The target was tubulin-specific chaperone A from Rhabditomorpha, a small protein that assists tubulin folding. Its site was a helical surface rich in lysines and glutamates, with a few nonpolar side chains among them.

Target sequence: MDPAALKQVKIQTSVVKRIMKEHACYTKEVEKELQKIEKMKSEARNEDDEYAIKKAEQVLQETRLMISDTARRCVRATEELRKLIKDCSLEECQELTEAKAQVEAASAALSS

The binder was an antibody Fv, which began as: VH: EVQLVESGGGLVQPGGSLRLSCAASGYTFSDYWIHWVRQAPGKGLEWIGGIDPDFGIIIFSPKFKGRFTISADTSKNTAYLQMNSLRAEDTAVYYCARLQVLPGLDYWGQGTLVTVSS VL: DIQMTQSPSSLSASVGDRVTITCRASSSIALLGLHWYQQKPGKAPKLLIYSAILRQSGVPSRFSGSRSGTDFTLTISSLQPEDFATYYCQQSSGGITFGQGTKVEIK

Modelled complex:
């Protein structure tokens, strides 16, 4: 049993948790941005309003890219955590239990 | 109404310790990072670090690793900055502010003054 | 480790002038990760522009933000007396880094 291996598992579990939260935040933000743009389009009257819609659509495009980016980063981070769990000869402990649970949560969140 | 209130500042001797609190209200505490930012008299803003209270994830500016620690108590909606081995250059107003991924640091406390002198 | 170089460090301008403040990132950062703050003496910073180009609620339309490559710009189209303040850019693409600040003084 190796304290360094335990530390690696704990760190990588936190990395997966952070990326999953970022992904969820960007997903919620896209919904908010779409609602704002829909309202702006329904109320648009002039060129200034059209320019404001264009700026909001630019931000939406970037937010959507962050959803894809965080999803890819999450898959990679989860696979690294799986490898640490598999290669680790740690005795059953809370950190290993949390790591396995995090792998399951990440896989479930990204399958939709 | 979203509010952040810092407390625990004051006068402390060099080498001393002090714990600052950031009490949050008006929103779901675990949905946002709490960040600590300081400002020495007449100087700019300097990021110290932050905590995601949901998962207990902490990040630090490389400058502050070792002497400062960050924690949170979700039952009290409060984040903490523990400062140890204080030096004169740590004299500053200390702010807490919240952050989701977007928008930026949208709500700030009014700050608490820490003065380190003999 | 992304450094934000803000310029100028101070400026003086008259009411009604167009004011431009620039913040340069040491490496590419996303539009979403750049923000602008206003700070008046004795007060906490206040978010003005988020995602480099969007105004925070309640911010007057004379404030705008833009990006060109690694250069980010805050513009005040017609400076008002209440715009006396120090302005900071801030990135959140890797940790958090503030620019050094720009103090705006009225002549």
């Amino acid at each position: 049993m190796d304290p360094a291996a335990l530390k690696q598992v704990k760190i990588q579990t936190s990395v997966v948790k952070r990326i999953m939260k970022e992904h969820a935040c960007y997903t919620k933000e896209v919904e908010k941005e779409l609602q704002k743009i829909e309202k702006m389009k329904s109320e648009a009257r002039n060129e200034d309003d059209e320019y404001a819609i264009k700026k909001a659509e630019q931000v939406l495009q970037e937010t959507r890219l962050m959803i894809s980016d965080t999803a890819r980063r999450c898959v990679r981070a989860t696979e690294e955590l799986r490898k640490l769990i598999k290669d680790c000869s740690l005795e059953e402990c809370q950190e290993l239990t949390e790591a396995k649970a995090q792998v399951e949560a990440a896989s479930a969140a990204l399958s939709s | 109404e979203v509010q952040l209130v810092e407390s625990g500042g004051g006068l402390v001797q060099p080498g001393g310790s002090l714990r600052l609190s950031c009490a949050a209200s008006g929103y779901t505490f675990s949905d946002y990072w709490i960040h600590w930012v300081r400002q020495a008299p007449g100087k700019g803003l300097e990021w110290i670090g932050g905590i995601d209270p949901d998962f207990g994830i902490i990040i630090f500016s490389p400058k502050f690793k070792g002497r400062f620690t960050i924690s949170a108590d979700t039952s009290k909606n409060t984040a903490y900055l523990q400062m140890n081995s204080l030096r004169a250059e740590d004299t500053a107003v200390y702010y807490c502010a919240r952050l989701q991924v977007l928008p930026g640091l949208d709500y700030w406390g009014q700050g608490t003054l820490v003065t380190v002198s003999s | 480790d992304i450094q934000m170089t803000q310029s100028p460090s101070s400026l003086s301008a008259s009411v009604g002038d167009r004011v431009t403040i620039t913040c340069r990132a040491s490496s590419s950062i996303a539009l979403l990760g750049l923000h602008w703050y206003q700070q008046k003496p004795g007060k906490a910073p206040k978010l003005l522009i988020y995602s480099a180009i969007l105004r925070q609620s309640g911010v007057p339309s004379r404030f705008s933000g833009s990006r060109s490559g690694t250069d980010f710009t805050l513009t005040i189209s017609s400076l008002q007396p209440e715009d006396f303040a120090t302005y900071y850019c801030q990135q959140s693409s890797g940790g958090i880094t503030f620019g050094q600040g720009t103090k705006v003084e009225i002549k």

Numbering runs sequentially along each chain and follows no antibody scheme. All structures and changes in binding came from a model's predictions, and none was measured.

In the starting design, heavy Asp52 and Asp54 formed salt bridges with target Lys21, while heavy Phe55 and Ile57 lay along target Lys17, Arg18 and Lys21. CDR-H3 covered target Glu22, Cys25, Tyr26 and Glu29, and the light chain gathered around target Val59 and Glu62. Each mutant was built on, and compared with, the best design so far, called the template.

Computed against the starting template, heavy L102H with light L54F was strongly positive for binding. In CDR-L2, Leu54 had touched only target Val59, whereas the phenylalanine also reached Glu33, Lys36 and Ala56. A flat ring can cover small nonpolar residues and the carbon stems of charged ones, which probably suited this patch. In CDR-H3, His102 kept the contact with target Glu29 and added Tyr26. Neither mutation could be credited alone, and both entered the template.

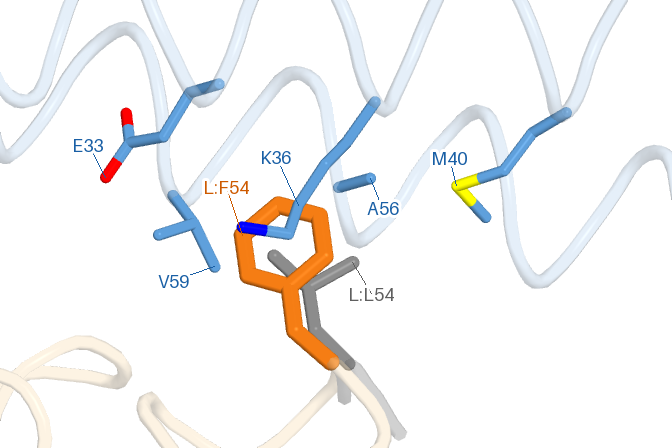
Light L54F is shown with target Glu33, Lys36, Met40, Ala56 and Val59, with the old side chain gray, the new one orange and the target residues blue. Only one of the repeated predictions is pictured each time, with dashes for its possible hydrogen bonds; a bond that most other predictions lack is treated as absent in the text.

Heavy D31S with heavy V101T yielded a binder predicted to grip the target far less firmly than the template. Val101 in CDR-H3 had rested against target Glu22, Cys25 and Tyr26, but threonine kept only Cys25. The two side chains have similar shapes, so a hydroxyl may have been a poor substitute for a methyl here. In CDR-H1, Ser31 gave up the aspartate's faint contact with target Lys21. Both mutations were dropped.

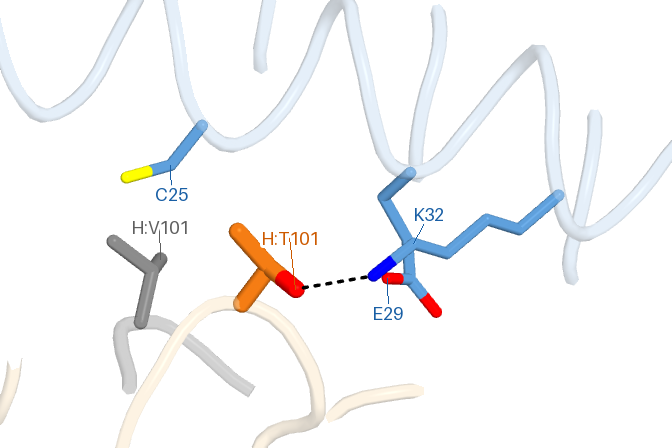
Heavy V101T is shown beside target Cys25, Glu29 and Lys32.

After heavy D54V and light L31N, the modelled binder held on more loosely than the template, which stayed unchanged. Valine in CDR-H2 could not maintain the aspartate's salt bridge to target Lys21. In CDR-L1, Asn31 gained a hydrogen bond to target Glu62 but lost the leucine's packing against Gln58. The new bond apparently did not repay the losses, perhaps because exposed polar groups already bond well to water.

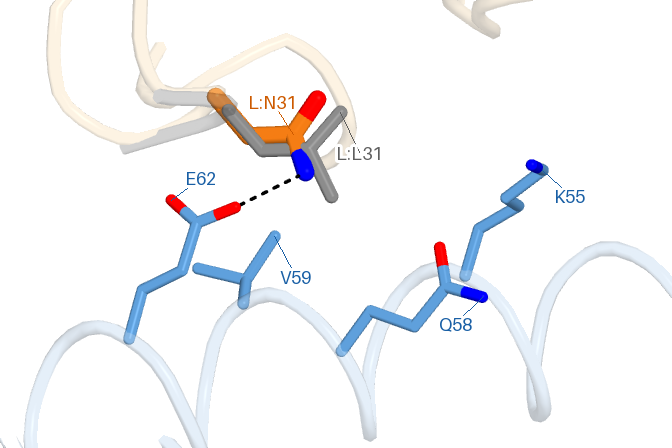
Light L31N appears with target Lys55, Gln58, Val59 and Glu62.

For heavy D52N with heavy H102F, the model expected binding to fall sharply, and the mutant was set aside. In the template, heavy Asp52 had formed salt bridges with target Arg18 and Lys21, and heavy His102 had leaned on target Tyr26 and Glu29. The mutant could not be placed reliably, so its contacts were unknown. Removing a negative charge beside basic residues was one possible cause.

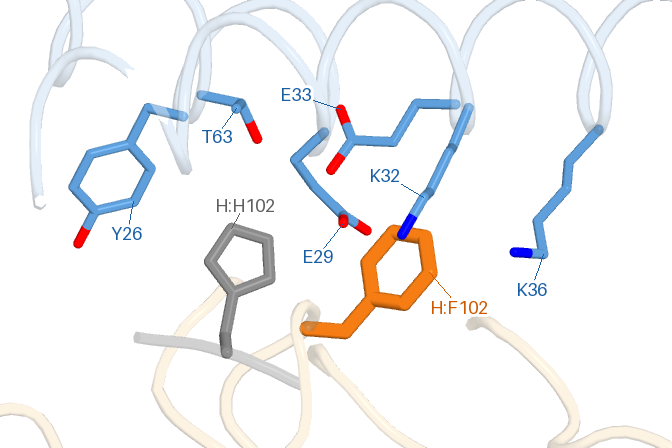
Heavy H102F is laid onto the template's pose near target Tyr26, Glu29 and Glu33.

Swapping in heavy I57L, light Y50D and light F54Q gave a weaker predicted binder, so none was kept. Light Gln54 hydrogen-bonded to target Lys36 and still met Val59, but lacked the ring's reach to Glu33 and Ala56. Light framework Tyr50 had lain against target Lys36, and aspartate made no lasting contact despite its complementary charge. CDR-L1 also lost its backbone hydrogen bonds to target Glu62. Since heavy Leu57 stayed on target Arg18, the missing rings seemed the likelier cause.

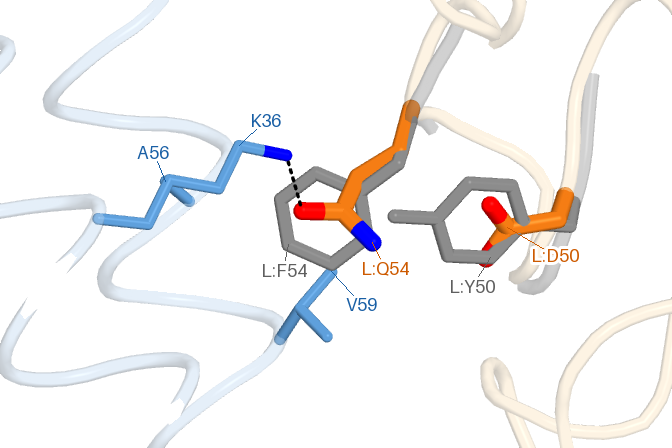
Light F54Q and Y50D are drawn with target Lys36, Ala56 and Val59.

Heavy V101M with light L31W was computed to be negative for binding, and the template stood. Light Trp31 retained the leucine's contacts and extended to target Lys55, and light Arg67 gained a salt bridge to target Glu62. Heavy Met101, however, lost target Cys25 while keeping Glu22 and Tyr26. Compact valine may have fitted that spot better than a long, flexible chain.

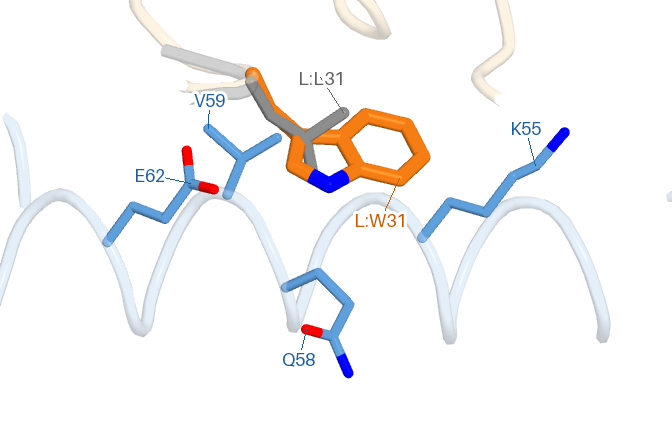
Light L31W is shown among target Lys55, Gln58, Val59 and Glu62.

Light A30L with light L32K produced a binder expected to grip more firmly than the template. In CDR-L1, Leu32 had contacted only target Glu62. Lysine kept the backbone hydrogen bond there, lay along target Tyr26, Val59, Thr63 and Met66, hydrogen-bonded to Thr63 and formed salt bridges with Glu29 and Glu33. Its carbon stem and charged tip seemed well matched to a nonpolar stretch ending in acids. Light Leu30 also packed against target Glu62, which alanine had only grazed. The pair was carried forward.

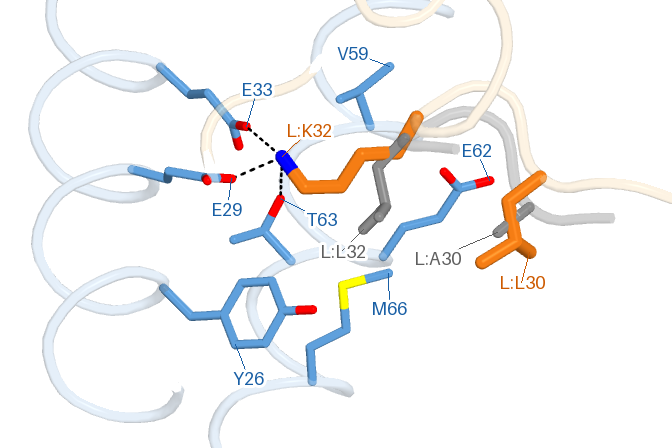
Light L32K and A30L appear with target Tyr26, Glu29, Glu33, Val59, Glu62, Thr63 and Met66.

After heavy D54A and heavy P103T, the binder was predicted to hold on far more loosely than the new template. Heavy Ala54 lost the salt bridge to target Lys21. Thr103 in CDR-H3 made fuller contact with target Glu29, but light Lys32 slipped off target Val59. Proline restrains a backbone, so its removal may have unsettled the loop, although this could not be separated from the lost charge. Neither mutation was retained.

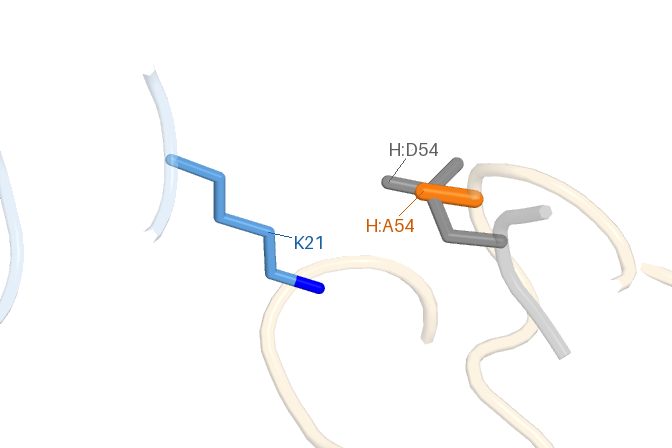
Heavy D54A is shown next to target Lys21.

For heavy D52W with heavy H102L, the model expected binding to stay about level. Heavy Trp52 exchanged a salt bridge for packing across target Arg18, Lys21 and Glu22. That lysine also lost its bonds to heavy Ser30 and Asp54 but paired with heavy Asp31. Where histidine had by now only brushed target Glu29, heavy Leu102 met target Tyr26 and Met66, while light Lys32 left that tyrosine. Gains and losses plausibly cancelled, and the template remained.

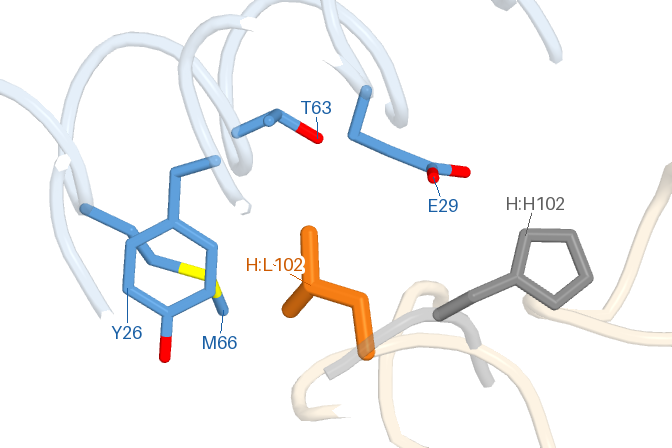
Heavy H102L is drawn with target Tyr26, Glu29, Thr63 and Met66.

With light L31I and light F54I swapped in, the mutant ended up a much weaker binder in the prediction and was discarded. Light Ile31 preserved the leucine's contacts and added packing on target Glu62. Light Ile54, by contrast, merely skimmed target Lys36 and Val59, and light Tyr50 lost its hold on that lysine. The result suggested that hydrophobicity alone could not replace the breadth of the phenyl ring.

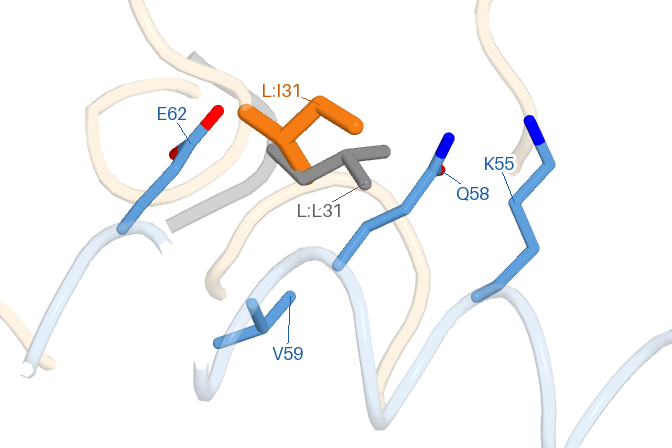
Light L31I is shown with target Lys55, Gln58, Val59 and Glu62.

Computed against the template, heavy I57V with light R55L was essentially flat for binding and was not adopted. The shorter heavy Val57 still reached target Arg18. Light position 55, in CDR-L2, bonded to target Lys36 through its backbone, which leucine did as arginine had. A backbone contact can often survive a large change of side chain.

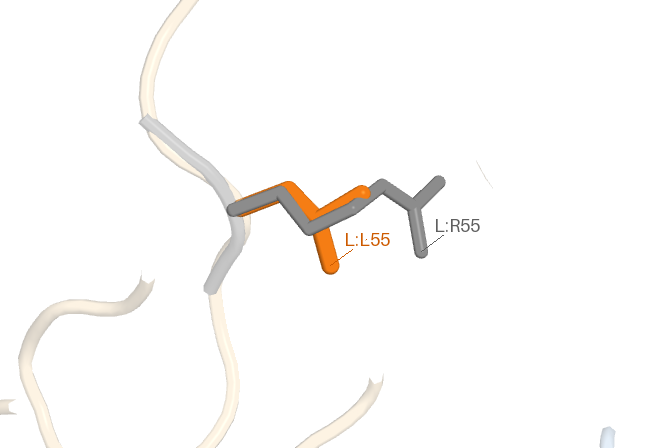
Light R55L is shown with no target residue near enough to draw.

Light Y50F with light F54L yielded a binder modelled as gripping much less firmly, so the template was kept. Light Leu54 touched target Lys55, Ala56 and Val59 but no longer Glu33 or Lys36. Light Phe50, lacking the tyrosine hydroxyl, hardly met target Lys36 either. Both mutations looked conservative, yet both withdrew packing from the same lysine, which may explain the size of the drop.

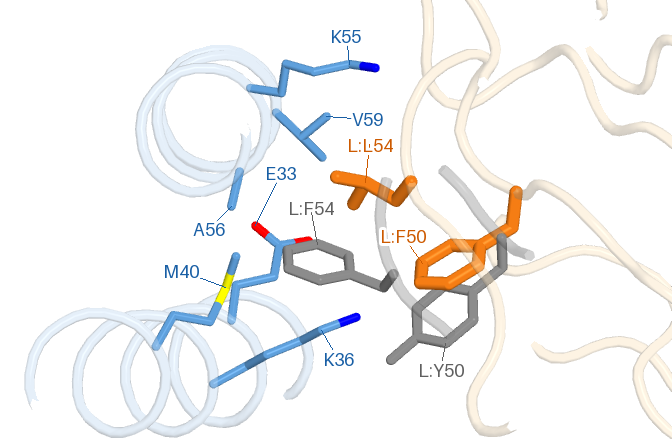
Light F54L and Y50F appear with target Glu33, Lys36, Met40, Lys55, Ala56 and Val59.

After heavy D54E and heavy H102L, the predicted hold was about as tight as the template's. Heavy Glu54 maintained the salt bridge to target Lys21 despite its extra length. Heavy Leu102 again settled on target Tyr26, while light Lys32 lost both that contact and its salt bridge to target Glu29. The two binder side chains may have competed for the same surface. The template did not change.

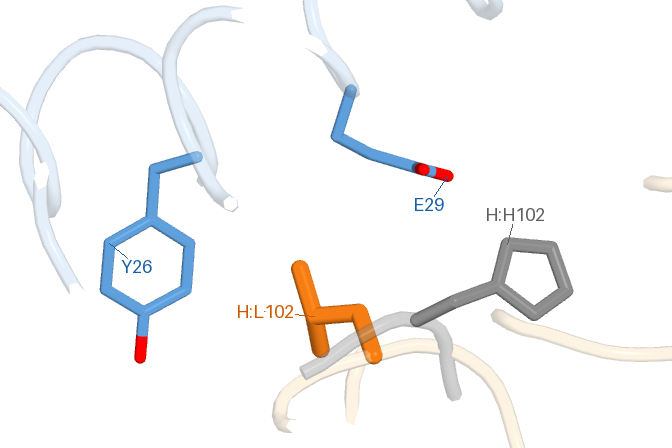
Heavy H102L is shown beside target Tyr26 and Glu29.

For heavy S30W with light F54P, the model expected a steep fall in binding, and both were rejected. Heavy Ser30 had offered a backbone hydrogen bond to target Lys21, and light Phe54 had covered the patch around target Lys36 and Val59. No dependable arrangement emerged for the mutant, so contacts could not explain the result. Proline removed the aromatic ring and might have distorted CDR-L2, while tryptophan might have crowded CDR-H1.

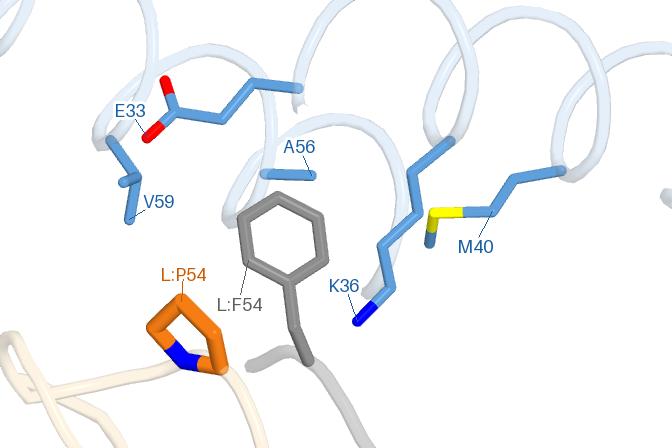
Light F54P is drawn with target Glu33, Lys36, Met40, Ala56 and Val59.

Swapping in light Y50H and light I53R left a far weaker predicted binder, which was not pursued. Light Tyr50 had rested on target Lys36, and light Ile53 on target Lys55 and Ala56. The mutant's position was again too uncertain to read. One possibility was that arginine brought an unwelcome positive charge near those lysines, in place of nonpolar packing.

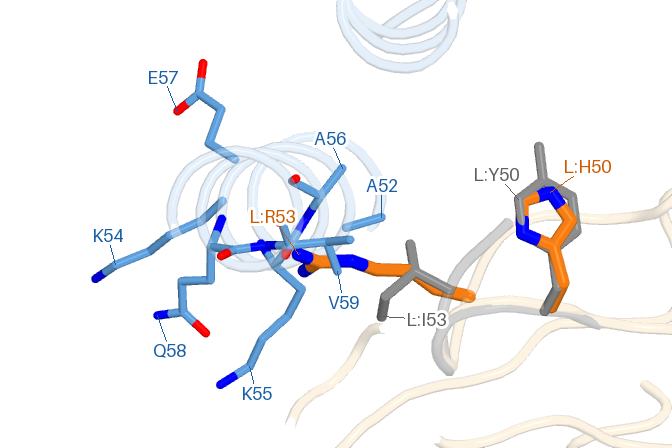
Light I53R and Y50H are laid onto the template's pose near target Ala52, Lys55, Ala56, Gln58 and Val59.

Heavy D54A with heavy F55V was computed to be roughly neutral for binding, leaving the template in place. Heavy Ala54 again lost the salt bridge to target Lys21. Heavy Val55 touched only target Lys17, where phenylalanine had also covered Arg18 and Lys21. The contacts did not explain this tolerance. Still, the salt bridge appeared dispensable here, which cast suspicion on heavy P103T, or on the combination, in the earlier D54A mutant.

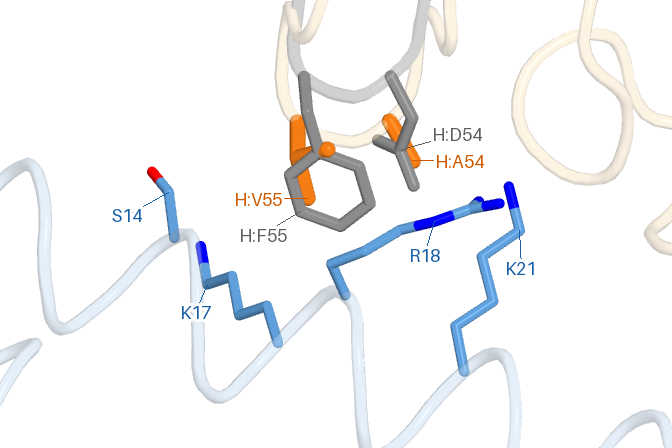
Heavy F55V and D54A appear with target Ser14, Lys17, Arg18 and Lys21.

Heavy D52W, D54E and I57V, all in CDR-H2, yielded a binder predicted to grip more firmly than the template, and all were kept. Heavy Trp52 traded its salt bridge for packing over target Arg18, Lys21 and Glu22, whose long stems can support a broad ring. Target Lys21 lost its hydrogen bond to heavy Ser30 but paired with both heavy Glu54 and Asp31. Heavy Val57 only grazed target Arg18. In the earlier D52W mutant, heavy Asp54 had lost its bridge, so glutamate's extra reach may have let ring and bridge coexist.

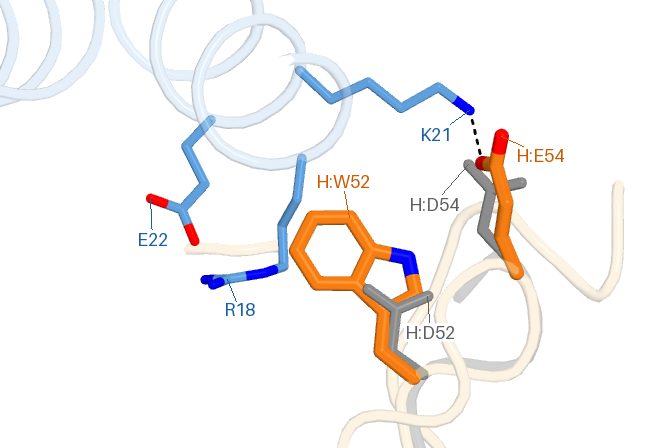
Heavy D52W and D54E are shown with target Arg18, Lys21 and Glu22.

This mutant was the best design overall, with a confidently modelled interface and far better predicted binding than the start. It carried heavy D52W, D54E, I57V and L102H, and light A30L, L32K and L54F.

Final sequence: VH: EVQLVESGGGLVQPGGSLRLSCAASGYTFSDYWIHWVRQAPGKGLEWIGGIWPEFGVIIFSPKFKGRFTISADTSKNTAYLQMNSLRAEDTAVYYCARLQVHPGLDYWGQGTLVTVSS VL: DIQMTQSPSSLSASVGDRVTITCRASSSILLKGLHWYQQKPGKAPKLLIYSAIFRQSGVPSRFSGSRSGTDFTLTISSLQPEDFATYYCQQSSGGITFGQGTKVEIK

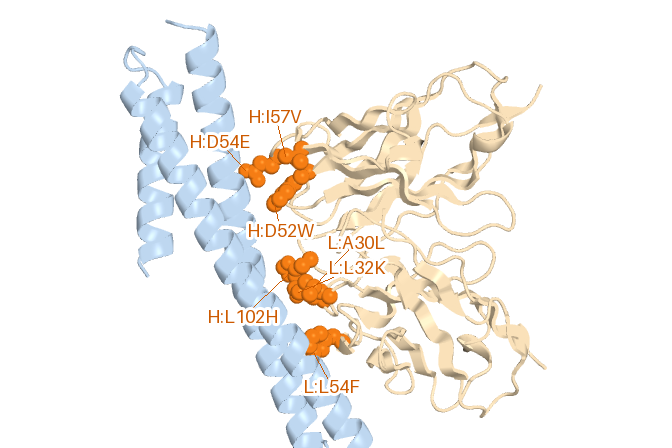
The whole final complex is shown with the target pale blue, the binder pale orange and the side chains that differ from the start as orange spheres.

Taken together, the predictions favored a binder that packed against the stems of this target's charged residues while pairing with some of their tips. Because mutations always came in groups, each preference remained an inference. On the light chain, the best supported was phenylalanine at 54, spanning target Glu33, Lys36, Ala56 and Val59, with light Tyr50 and nonpolar Ile53 nearby. Light position 32 favored a long, positive side chain reaching target Glu29 and Glu33, beside leucines at light 30 and 31 and backbone hydrogen bonds to target Glu62.

On the heavy chain, the predictions favored compact valine at 101 against target Cys25 and Tyr26, and tryptophan at 52 with acids at 31 and 54 around target Lys21. Heavy 55 and 57 and light 55 tolerated some change, and heavy 102 accepted histidine or leucine. The changes to avoid were those seen only in weaker predicted binders, chiefly a nonaromatic residue at light 54, a positive charge at light 53, and replacement of light Tyr50, light Leu31, heavy Val101 or heavy Pro103.